# Reshaping a minibinder against a Corallococcus DUF985 protein

One phenylalanine on a helix of the target, a DUF985 domain-containing protein from Corallococcus, gathers side chains from two helices of a 63-residue minibinder. The binder loop joining those helices lies against the target's strands. All structures and effects on binding described here come from a model, and none has been measured.

Target sequence: MVEELVRRLDLKPHPEGGYYRETYRAAFQVQTLRGRRSAGTAIYYLLQRGEFSAWHRVVGADELWLFHDGEPMALHLVHEDGRLESPVLGRDVTQGHQPQVLVPAGVLQAAEPLGAYTLVGCTVSPGFEFADFELPEAEAMVARHPAHEALLRRFAKAGPR

Starting binder sequence: MSEEELLSEALRRIREHYGLPSEEEAERELNALAHASPLAGRAGPSGSLRAYLEFLIRRYPRR

The two are predicted to dock like this:
Amino acid sequence: MVEELVRRLDLKPHPEGGYYRETYRAAFQVQTLRGRRSAGTAIYYLLQRGEFSAWHRVVGADELWLFHDGEPMALHLVHEDGRLESPVLGRDVTQGHQPQVLVPAGVLQAAEPLGAYTLVGCTVSPGFEFADFELPEAEAMVARHPAHEALLRRFAKAGPR
Amino acid sequence: MSEEELLSEALRRIREHYGLPSEEEAERELNALAHASPLAGRAGPSGSLRAYLEFLIRRYPRR
């Protein structure tokens, strides 16, 4: 099942686990406060049970997570003011799942599949550049948001398996 | 190595690993890797771009 998706969508293994592929990078560029950027980018992103997207943030650009296939995915957002949101990305709106979730620029995010796997699209506008990626240390995040310590530590790092 | 030197080395290793025809395509691949990251978390104290570049260099050995 995952093997079929990887083959059919031409997904690449990520060195940290899961699978990905960039599917879109706009040829049109825009000037931003952080320099020139593509107008937008998108990837496929596939996580399996036991994998997660560790806490990180994208500076200067908004990200949309778009559900595509598999089981639902838990997202956790810690806003700059400390407010926590934990939407469930999924197909079934009657269960309160959201087929797409916005992560505003600068918001800490983490994610994990709630079942065997989840396939998503992730778009970033303006387009994602490596320089926009921030991966804060657990202690720094806990110092800023002590009320969320357990959740912050849960997805802050994973050891070798 | 400086962060600039680490970035250059990571791009070269990515380019070689995927057989990419240009540095521009290697930069696109690095951007996609980072966008899809972090998966399975990162062990250790570093949450910096430097640490991530060092990780990539180790995972894509030179030919």

That phenylalanine is Phe130. Each binder mutant is built on and compared with the current lead, the best design so far, beginning with the starting sequence.

## 1. Leu33 to Ile and Leu49 to Lys

Binder Leu33, in helix 2, rests on target His14, Pro15 and Tyr20, while Leu49, in helix 3, meets target Phe130 and Phe133. What happens when they become Ile and Lys?

Result: The pair is predicted to strengthen binding and becomes the current lead. Ile33 keeps the same partners. Lys49 still touches Phe130 and hydrogen bonds to the target backbone at Phe130 and Ala131, plausibly because it combines a hydrocarbon stem with a polar tip. The binder loop also shifts its contacts, so the credit is uncertain.

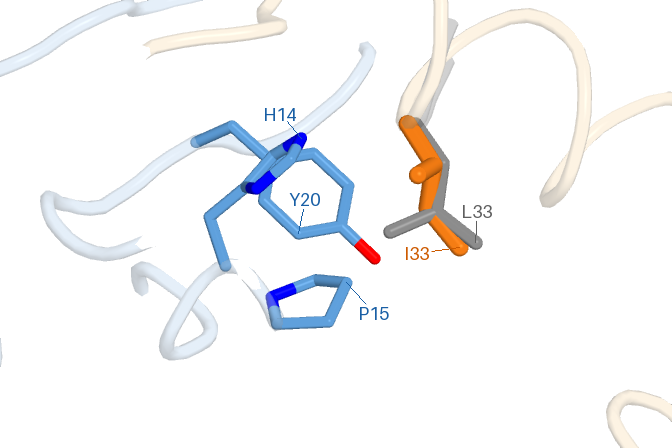
Binder Leu33 to Ile, with the old side chain gray, the new one orange, and target His14, Pro15 and Tyr20 blue. Throughout, dashed lines are the polar contacts of just the one model drawn; the text counts only contacts that most of the models share.

## 2. Leu39 to Ser and Tyr52 to Met

In the binder loop, Leu39 now touches target Phe52 and Lys157. Binder Tyr52 hydrogen bonds to target Glu16 and leans on Phe130 and Phe133. How do Ser and Met compare?

Result: This mutant is predicted to stabilize the complex, and both changes carry forward. Ser39 retains a backbone hydrogen bond to target Phe52, Met52 touches Phe133, and binder Ser37 gains a backbone pairing with target Ala54. Less bulk may let the loop settle.

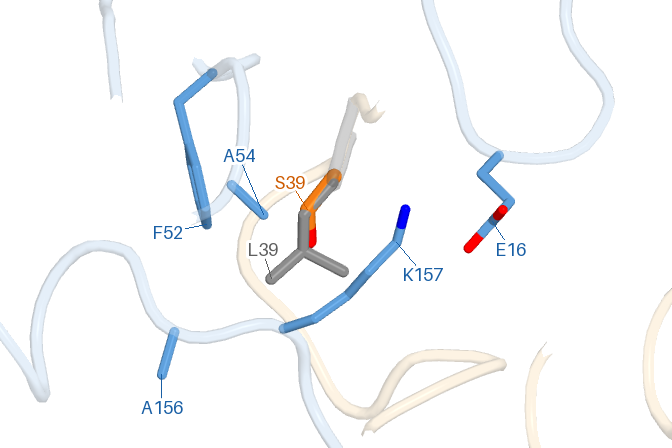
Binder Leu39 to Ser, near target Phe52, Ala54 and Lys157.

## 3. Ile33 to Leu and Leu56 to Asp

Binder Ile33 sits against target His14 and Tyr20, and Leu56, in helix 3, covers target Pro15. What follows from Leu at 33 and Asp at 56?

Result: Binding is predicted to weaken sharply, so the current lead stays. The mutant cannot be placed reliably on the target, leaving no contacts to read. Since the starting design accommodates Leu33, the likelier cause is the charge of Asp56 in a nonpolar spot.

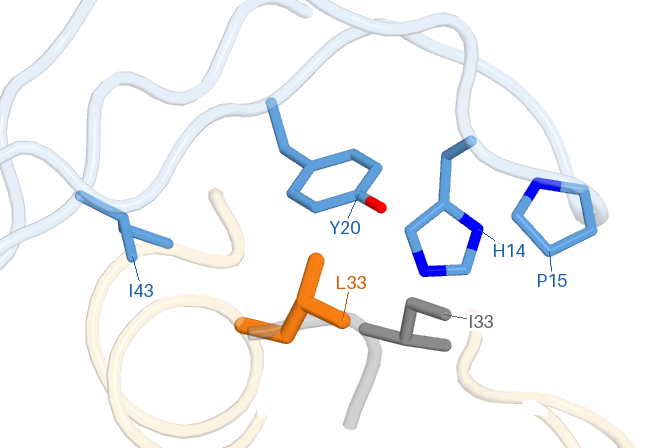
Binder Ile33 to Leu, overlaid on the earlier design's pose, with target His14, Pro15 and Tyr20.

## 4. Leu30 to Ile and Arg59 to Tyr

Binder Leu30, in helix 2, contacts target Phe130, and Arg59, in helix 3, contacts target Pro15. Do Ile and Tyr make a difference?

Result: Predicted binding is about the same, and neither change is kept. Ile30 only grazes Phe130, while Tyr59 takes over the Pro15 contact. Other binder residues around Phe130 may cushion the looser fit.

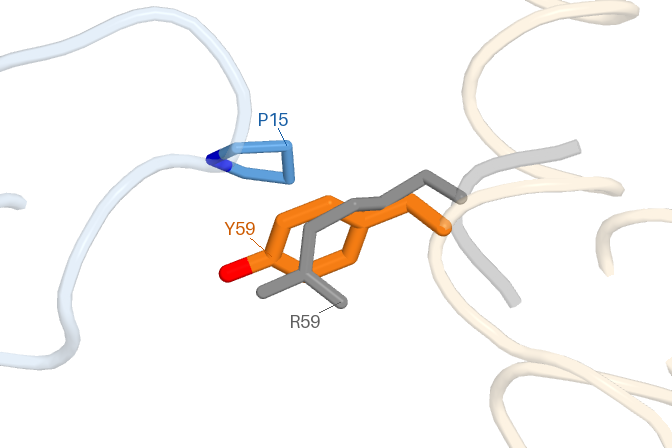
Binder Arg59 to Tyr, beside target Pro15.

## 5. Ser37 to Ala and Lys49 to Pro

Binder Ser37 pairs with the backbone of target Ala54 and touches His56 and Phe133. Binder Lys49 now hydrogen bonds to the target backbone at Phe130 and Phe133. What do Ala and Pro do here?

Result: They are predicted to destabilize the complex and are dropped. Ala37 loses the backbone pairing, and Pro49 touches both phenylalanines but cannot donate a hydrogen bond. Either loss could matter, and proline may also disturb helix 3.

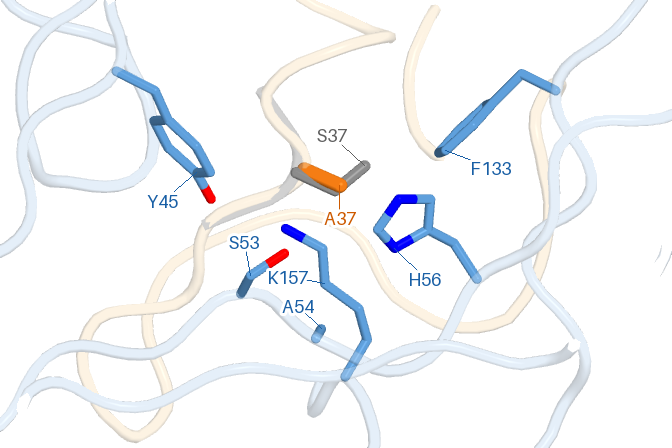
Binder Ser37 to Ala, among target Ala54, His56 and Phe133.

## 6. Ser46 to Ile and Lys49 to Ile

Ser46, in the binder loop, hydrogen bonds to target Glu16, and Lys49 holds the backbone around target Phe130. What if both become Ile?

Result: The mutant is predicted to weaken binding, and the current lead stands. Ile46 merely brushes target Lys157 to Gly159, while Ile49 lies against Phe130 and Phe133. The hydrogen bonds at both positions disappear, and nonpolar contact apparently does not repay them.

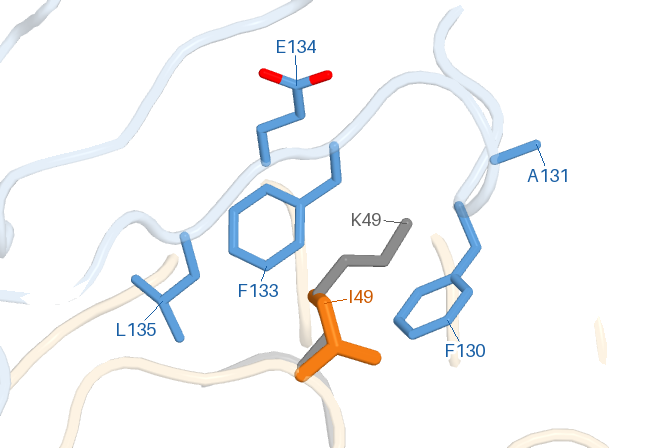
Binder Lys49 to Ile, facing target Phe130, Ala131 and Phe133.

## 7. Ser39 to Leu and Lys49 to Leu

Binder Ser39 lies along target Phe52, and Lys49 reaches across target Phe130 and Phe133 to their backbone. How does restoring both original leucines play out?

Result: It is predicted to destabilize the complex greatly, and the mutant is set aside. Leu39 keeps Phe52 and adds target Lys157 and Ala158. Leu49 touches both phenylalanines without hydrogen bonding. Losing the lysine's amine is a plausible cause, though bulk at 39 may contribute.

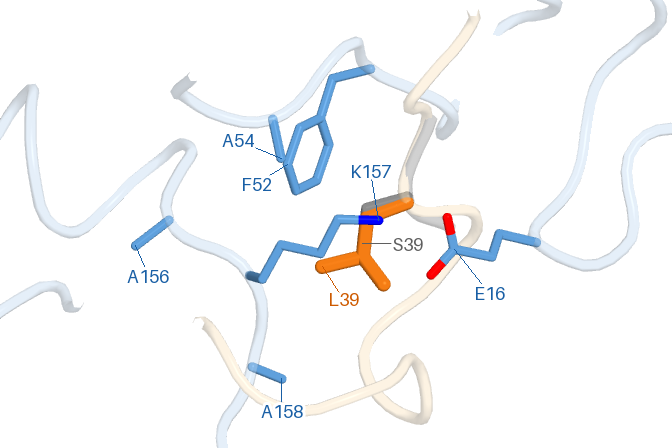
Binder Ser39 to Leu, with target Phe52, Lys157 and Ala158.

## 8. Leu7 to Phe and Arg59 to Tyr

From binder helix 1, Leu7 reaches target Phe130, while Arg59 rests on target Pro15. What is the effect of aromatic rings, Phe and Tyr, at these positions?

Result: The complex is predicted to be about as stable as before, so the current lead remains. Each ring meets the same partner as the residue it replaces, suggesting that the extra size finds little more to grip.

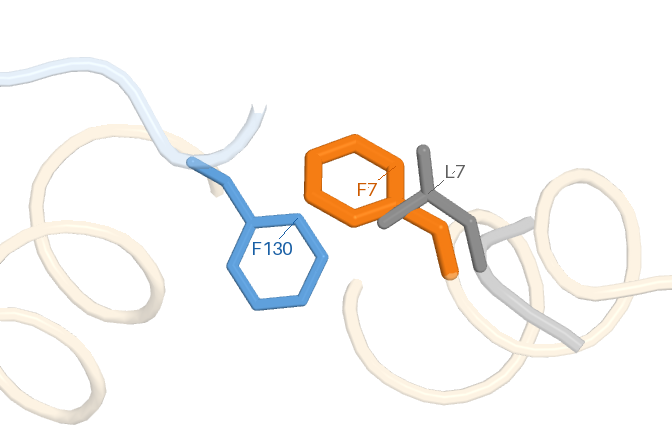
Binder Leu7 to Phe, next to target Phe130.

## 9. Ala32 to Asn and Arg59 to Tyr

Binder Ala32, in helix 2, touches target Tyr20, and Arg59 touches target Pro15. How does Asn at 32 fare alongside Tyr at 59?

Result: Binding is predicted to hold level, and the changes are not adopted. Tyr59 stays on Pro15. Asn32 keeps Tyr20, reaches target Ile43 and hydrogen bonds to Glu22. The cost of stripping water from these polar groups may cancel the new bond.

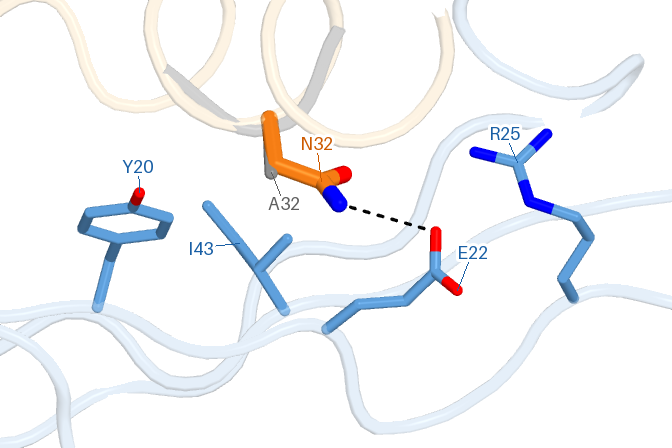
Binder Ala32 to Asn, near target Tyr20, Glu22 and Ile43.

## 10. Ile33 to Leu and Phe55 to Tyr

Binder Ile33 contacts target His14 and Tyr20, and Phe55, in helix 3, lies over target Pro15 and Glu16. What comes of Leu and Tyr in their places?

Result: Predicted stability hardly moves, leaving the current lead in place. Leu33 adds Pro15, and Tyr55 hydrogen bonds to that residue's backbone and reaches target Pro160, but binder Leu56 loses touch with Pro15. Leu33 being tolerated here points further toward Asp56 as the trouble in mutant 3.

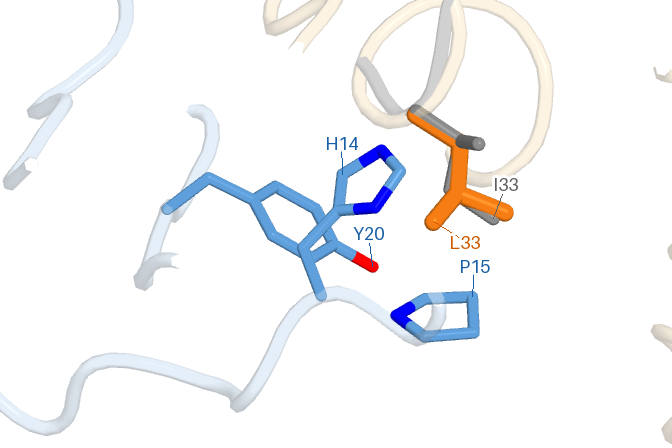
Binder Ile33 to Leu, against target His14, Pro15 and Tyr20.

## 11. Ser37 to Gln and Pro38 to Thr

In the binder loop, Ser37 meets target Ala54, His56 and Phe133, and Pro38 nestles among target His14, Glu16, Gly17 and Tyr45. What if these neighbors become Gln and Thr?

Result: Together they are predicted to strengthen binding, giving a new current lead. Gln37 extends to target Leu135 and hydrogen bonds to Lys157, while its backbone adds bonds to Tyr45 and Ser53. Thr38 hydrogen bonds to target Tyr45 and touches Leu47. A longer side chain and a backbone freed from proline may fill the site better, though their shares cannot be separated.

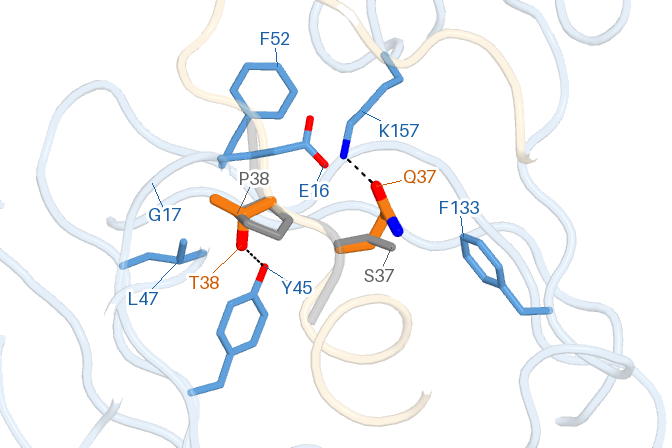
Binder Ser37 to Gln and Pro38 to Thr, with target Tyr45, Leu47, Phe133 and Lys157.

## 12. Tyr18 to Trp and Ala36 to His

Binder Tyr18, in helix 1, hydrogen bonds to target Tyr20, and loop residue Ala36 sits against target Tyr20 and Tyr45. How does the site respond to Trp and His?

Result: The pair is predicted to destabilize the complex and is discarded. Trp18 trades its bond for contact with target Lys12 and Pro13. His36 hydrogen bonds to target Ser53, His56 and Glu63, but binder Gln37 loses its backbone bonds to Tyr45 and Ser53. Crowding of the loop, the lost Tyr18 bond, or both may outweigh the gains.

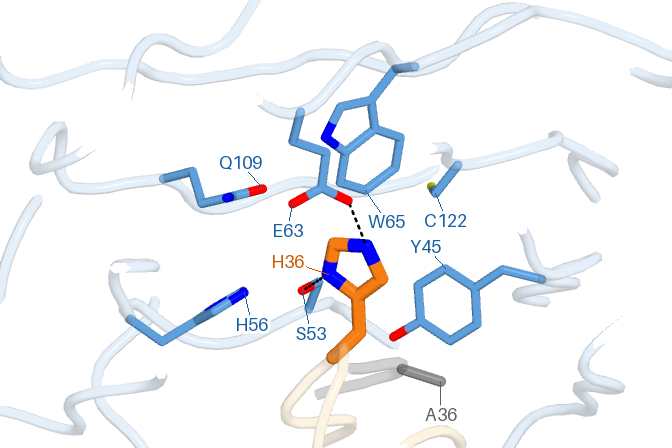
Binder Ala36 to His, among target Tyr45, Ser53, His56 and Glu63.

## 13. Gln37 to Met and Met52 to Leu

Binder Gln37 touches target His56, Phe133 and Leu135 and hydrogen bonds to Lys157. Binder Met52 also meets Phe133. What do Met at 37 and Leu at 52 bring?

Result: No clear shift in binding is predicted, and the current lead is retained. Leu52 makes only glancing contact, and binder Arg42 gains a salt bridge to target Glu112. Met37 keeps the same neighbors without the Lys157 bond, hinting that reach matters more here than the amide.

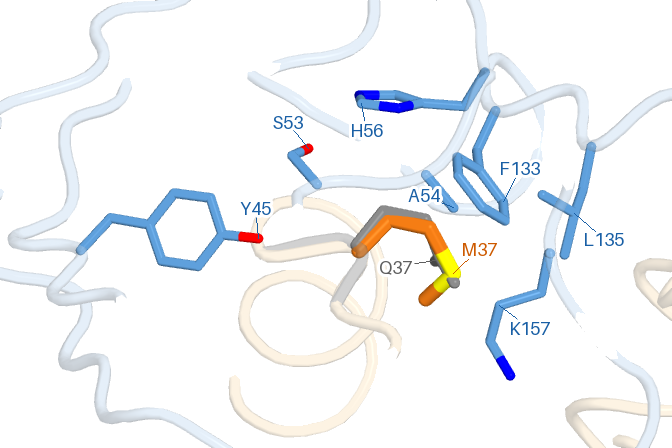
Binder Gln37 to Met, near target His56, Phe133, Leu135 and Lys157.

## 14. Ala40 to Ile and Ala43 to Gly

Further along the binder loop, Ala40 skims target Glu16 and Gly50 to Phe52, while Ala43 has no lasting partner. Does switching them to Ile and Gly matter?

Result: The modelled complex is about equally stable, and both alanines stay. Ile40 contacts target Glu51, and Gly43 remains free. This stretch seems peripheral to the interface.

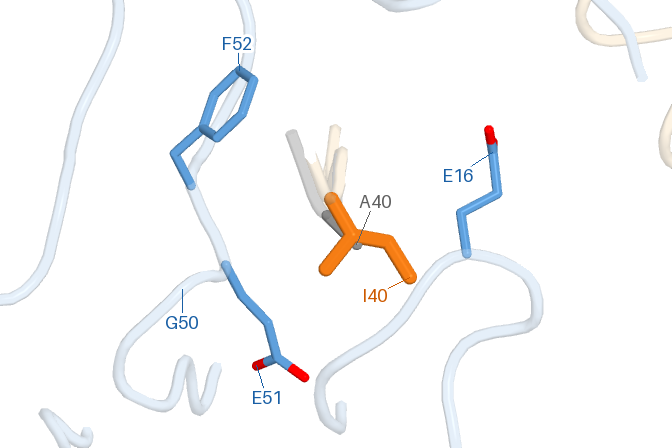
Binder Ala40 to Ile, beside target Gly50, Glu51 and Phe52.

## 15. Ser39 to Leu and Lys49 to Leu

Binder Ser39 still pairs with target Phe52, and Lys49 with the backbone of target Phe130 and Phe133. How do the two leucines behave now that Gln37 and Thr38 are present?

Result: They are predicted to weaken binding, less severely than in mutant 7, and are not kept. Leu39 adds target Lys157, Leu49 again lacks the hydrogen bonds, and binder His35 sits less closely against target Glu63. The polar residues appear preferable with either loop.

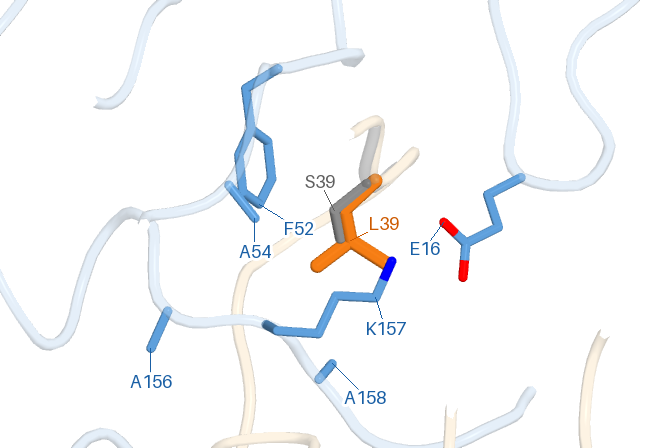
Binder Ser39 to Leu, alongside target Phe52, Ala54 and Lys157.

## 16. Ala43 to Val and Phe55 to Gln

Binder Ala43 makes no sustained target contact, whereas Phe55 covers target Pro15 and Glu16. What happens with Val and Gln?

Result: Predicted binding is essentially unchanged, and the current lead stays. Val43 just reaches target Ala158 to Pro160. Gln55 gives up Pro15 and hydrogen bonds to Glu16, while binder Tyr60 picks up Pro15, which may make the exchange even.

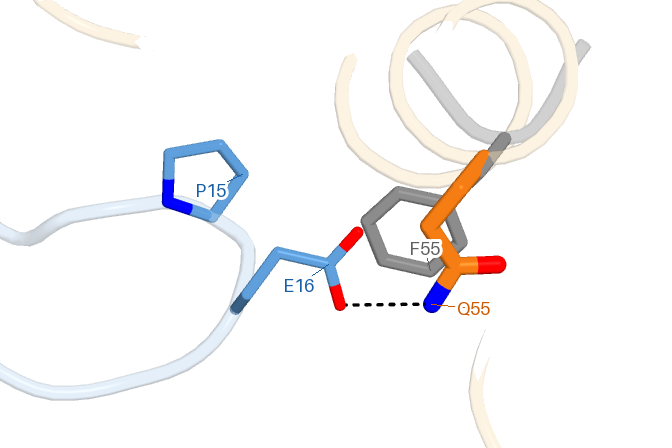
Binder Phe55 to Gln, with target Pro15 and Glu16.

## The final design

The best design overall is mutant 11, predicted to bind far more strongly than the start. It carries Leu33 to Ile, Ser37 to Gln, Pro38 to Thr, Leu39 to Ser, Leu49 to Lys and Tyr52 to Met, and its interface is modelled with confidence.

Final binder sequence: MSEEELLSEALRRIREHYGLPSEEEAERELNAIAHAQTSAGRAGPSGSKRAMLEFLIRRYPRR

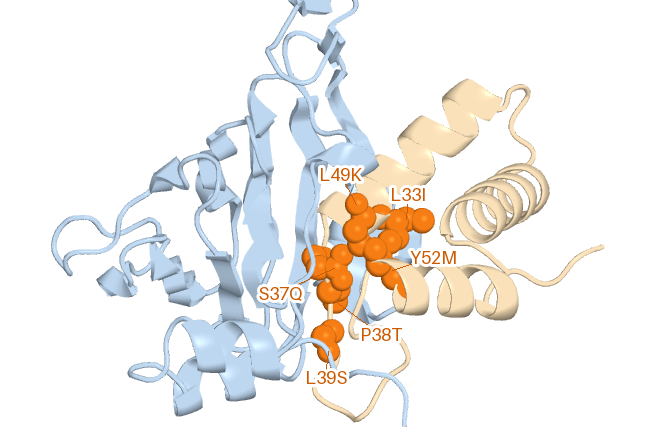
The whole final complex, with the target pale blue, the binder pale orange, and side chains that differ from the start as orange spheres.

## What does this target want from a binder?

The predictions favor a nonpolar cover over target Phe130 and Phe133, supplied by binder Leu7, Leu30, Ala34, Met52 and Leu53. At binder position 49 they favor lysine, which can lie on those residues and hydrogen bond to their backbone. Every mutant replacing it is predicted to weaken binding, although each includes a second change.

In the binder loop, the favored pattern is small Ala at 36, a long side chain such as Gln or Met at 37, Thr at 38 to bond with target Tyr45, and small Ser at 39, with the backbone paired to target Phe52 and Ala54. In helix 2, Ile or Leu at 33 suits target His14 and Tyr20. Binder Arg28, Glu29 and His35 pair with target Glu22, Lys12 and Glu63 respectively, though no mutant tests them.

The predictions argue against Asp at binder position 56, purely nonpolar residues at 49, and added bulk at 36 or 39, all inferred from paired changes. Extra contacts from binder positions 32, 40 and 55 bring no clear predicted gain, so preserving the hydrogen bonds to the target backbone appears to count for more than touching additional surface.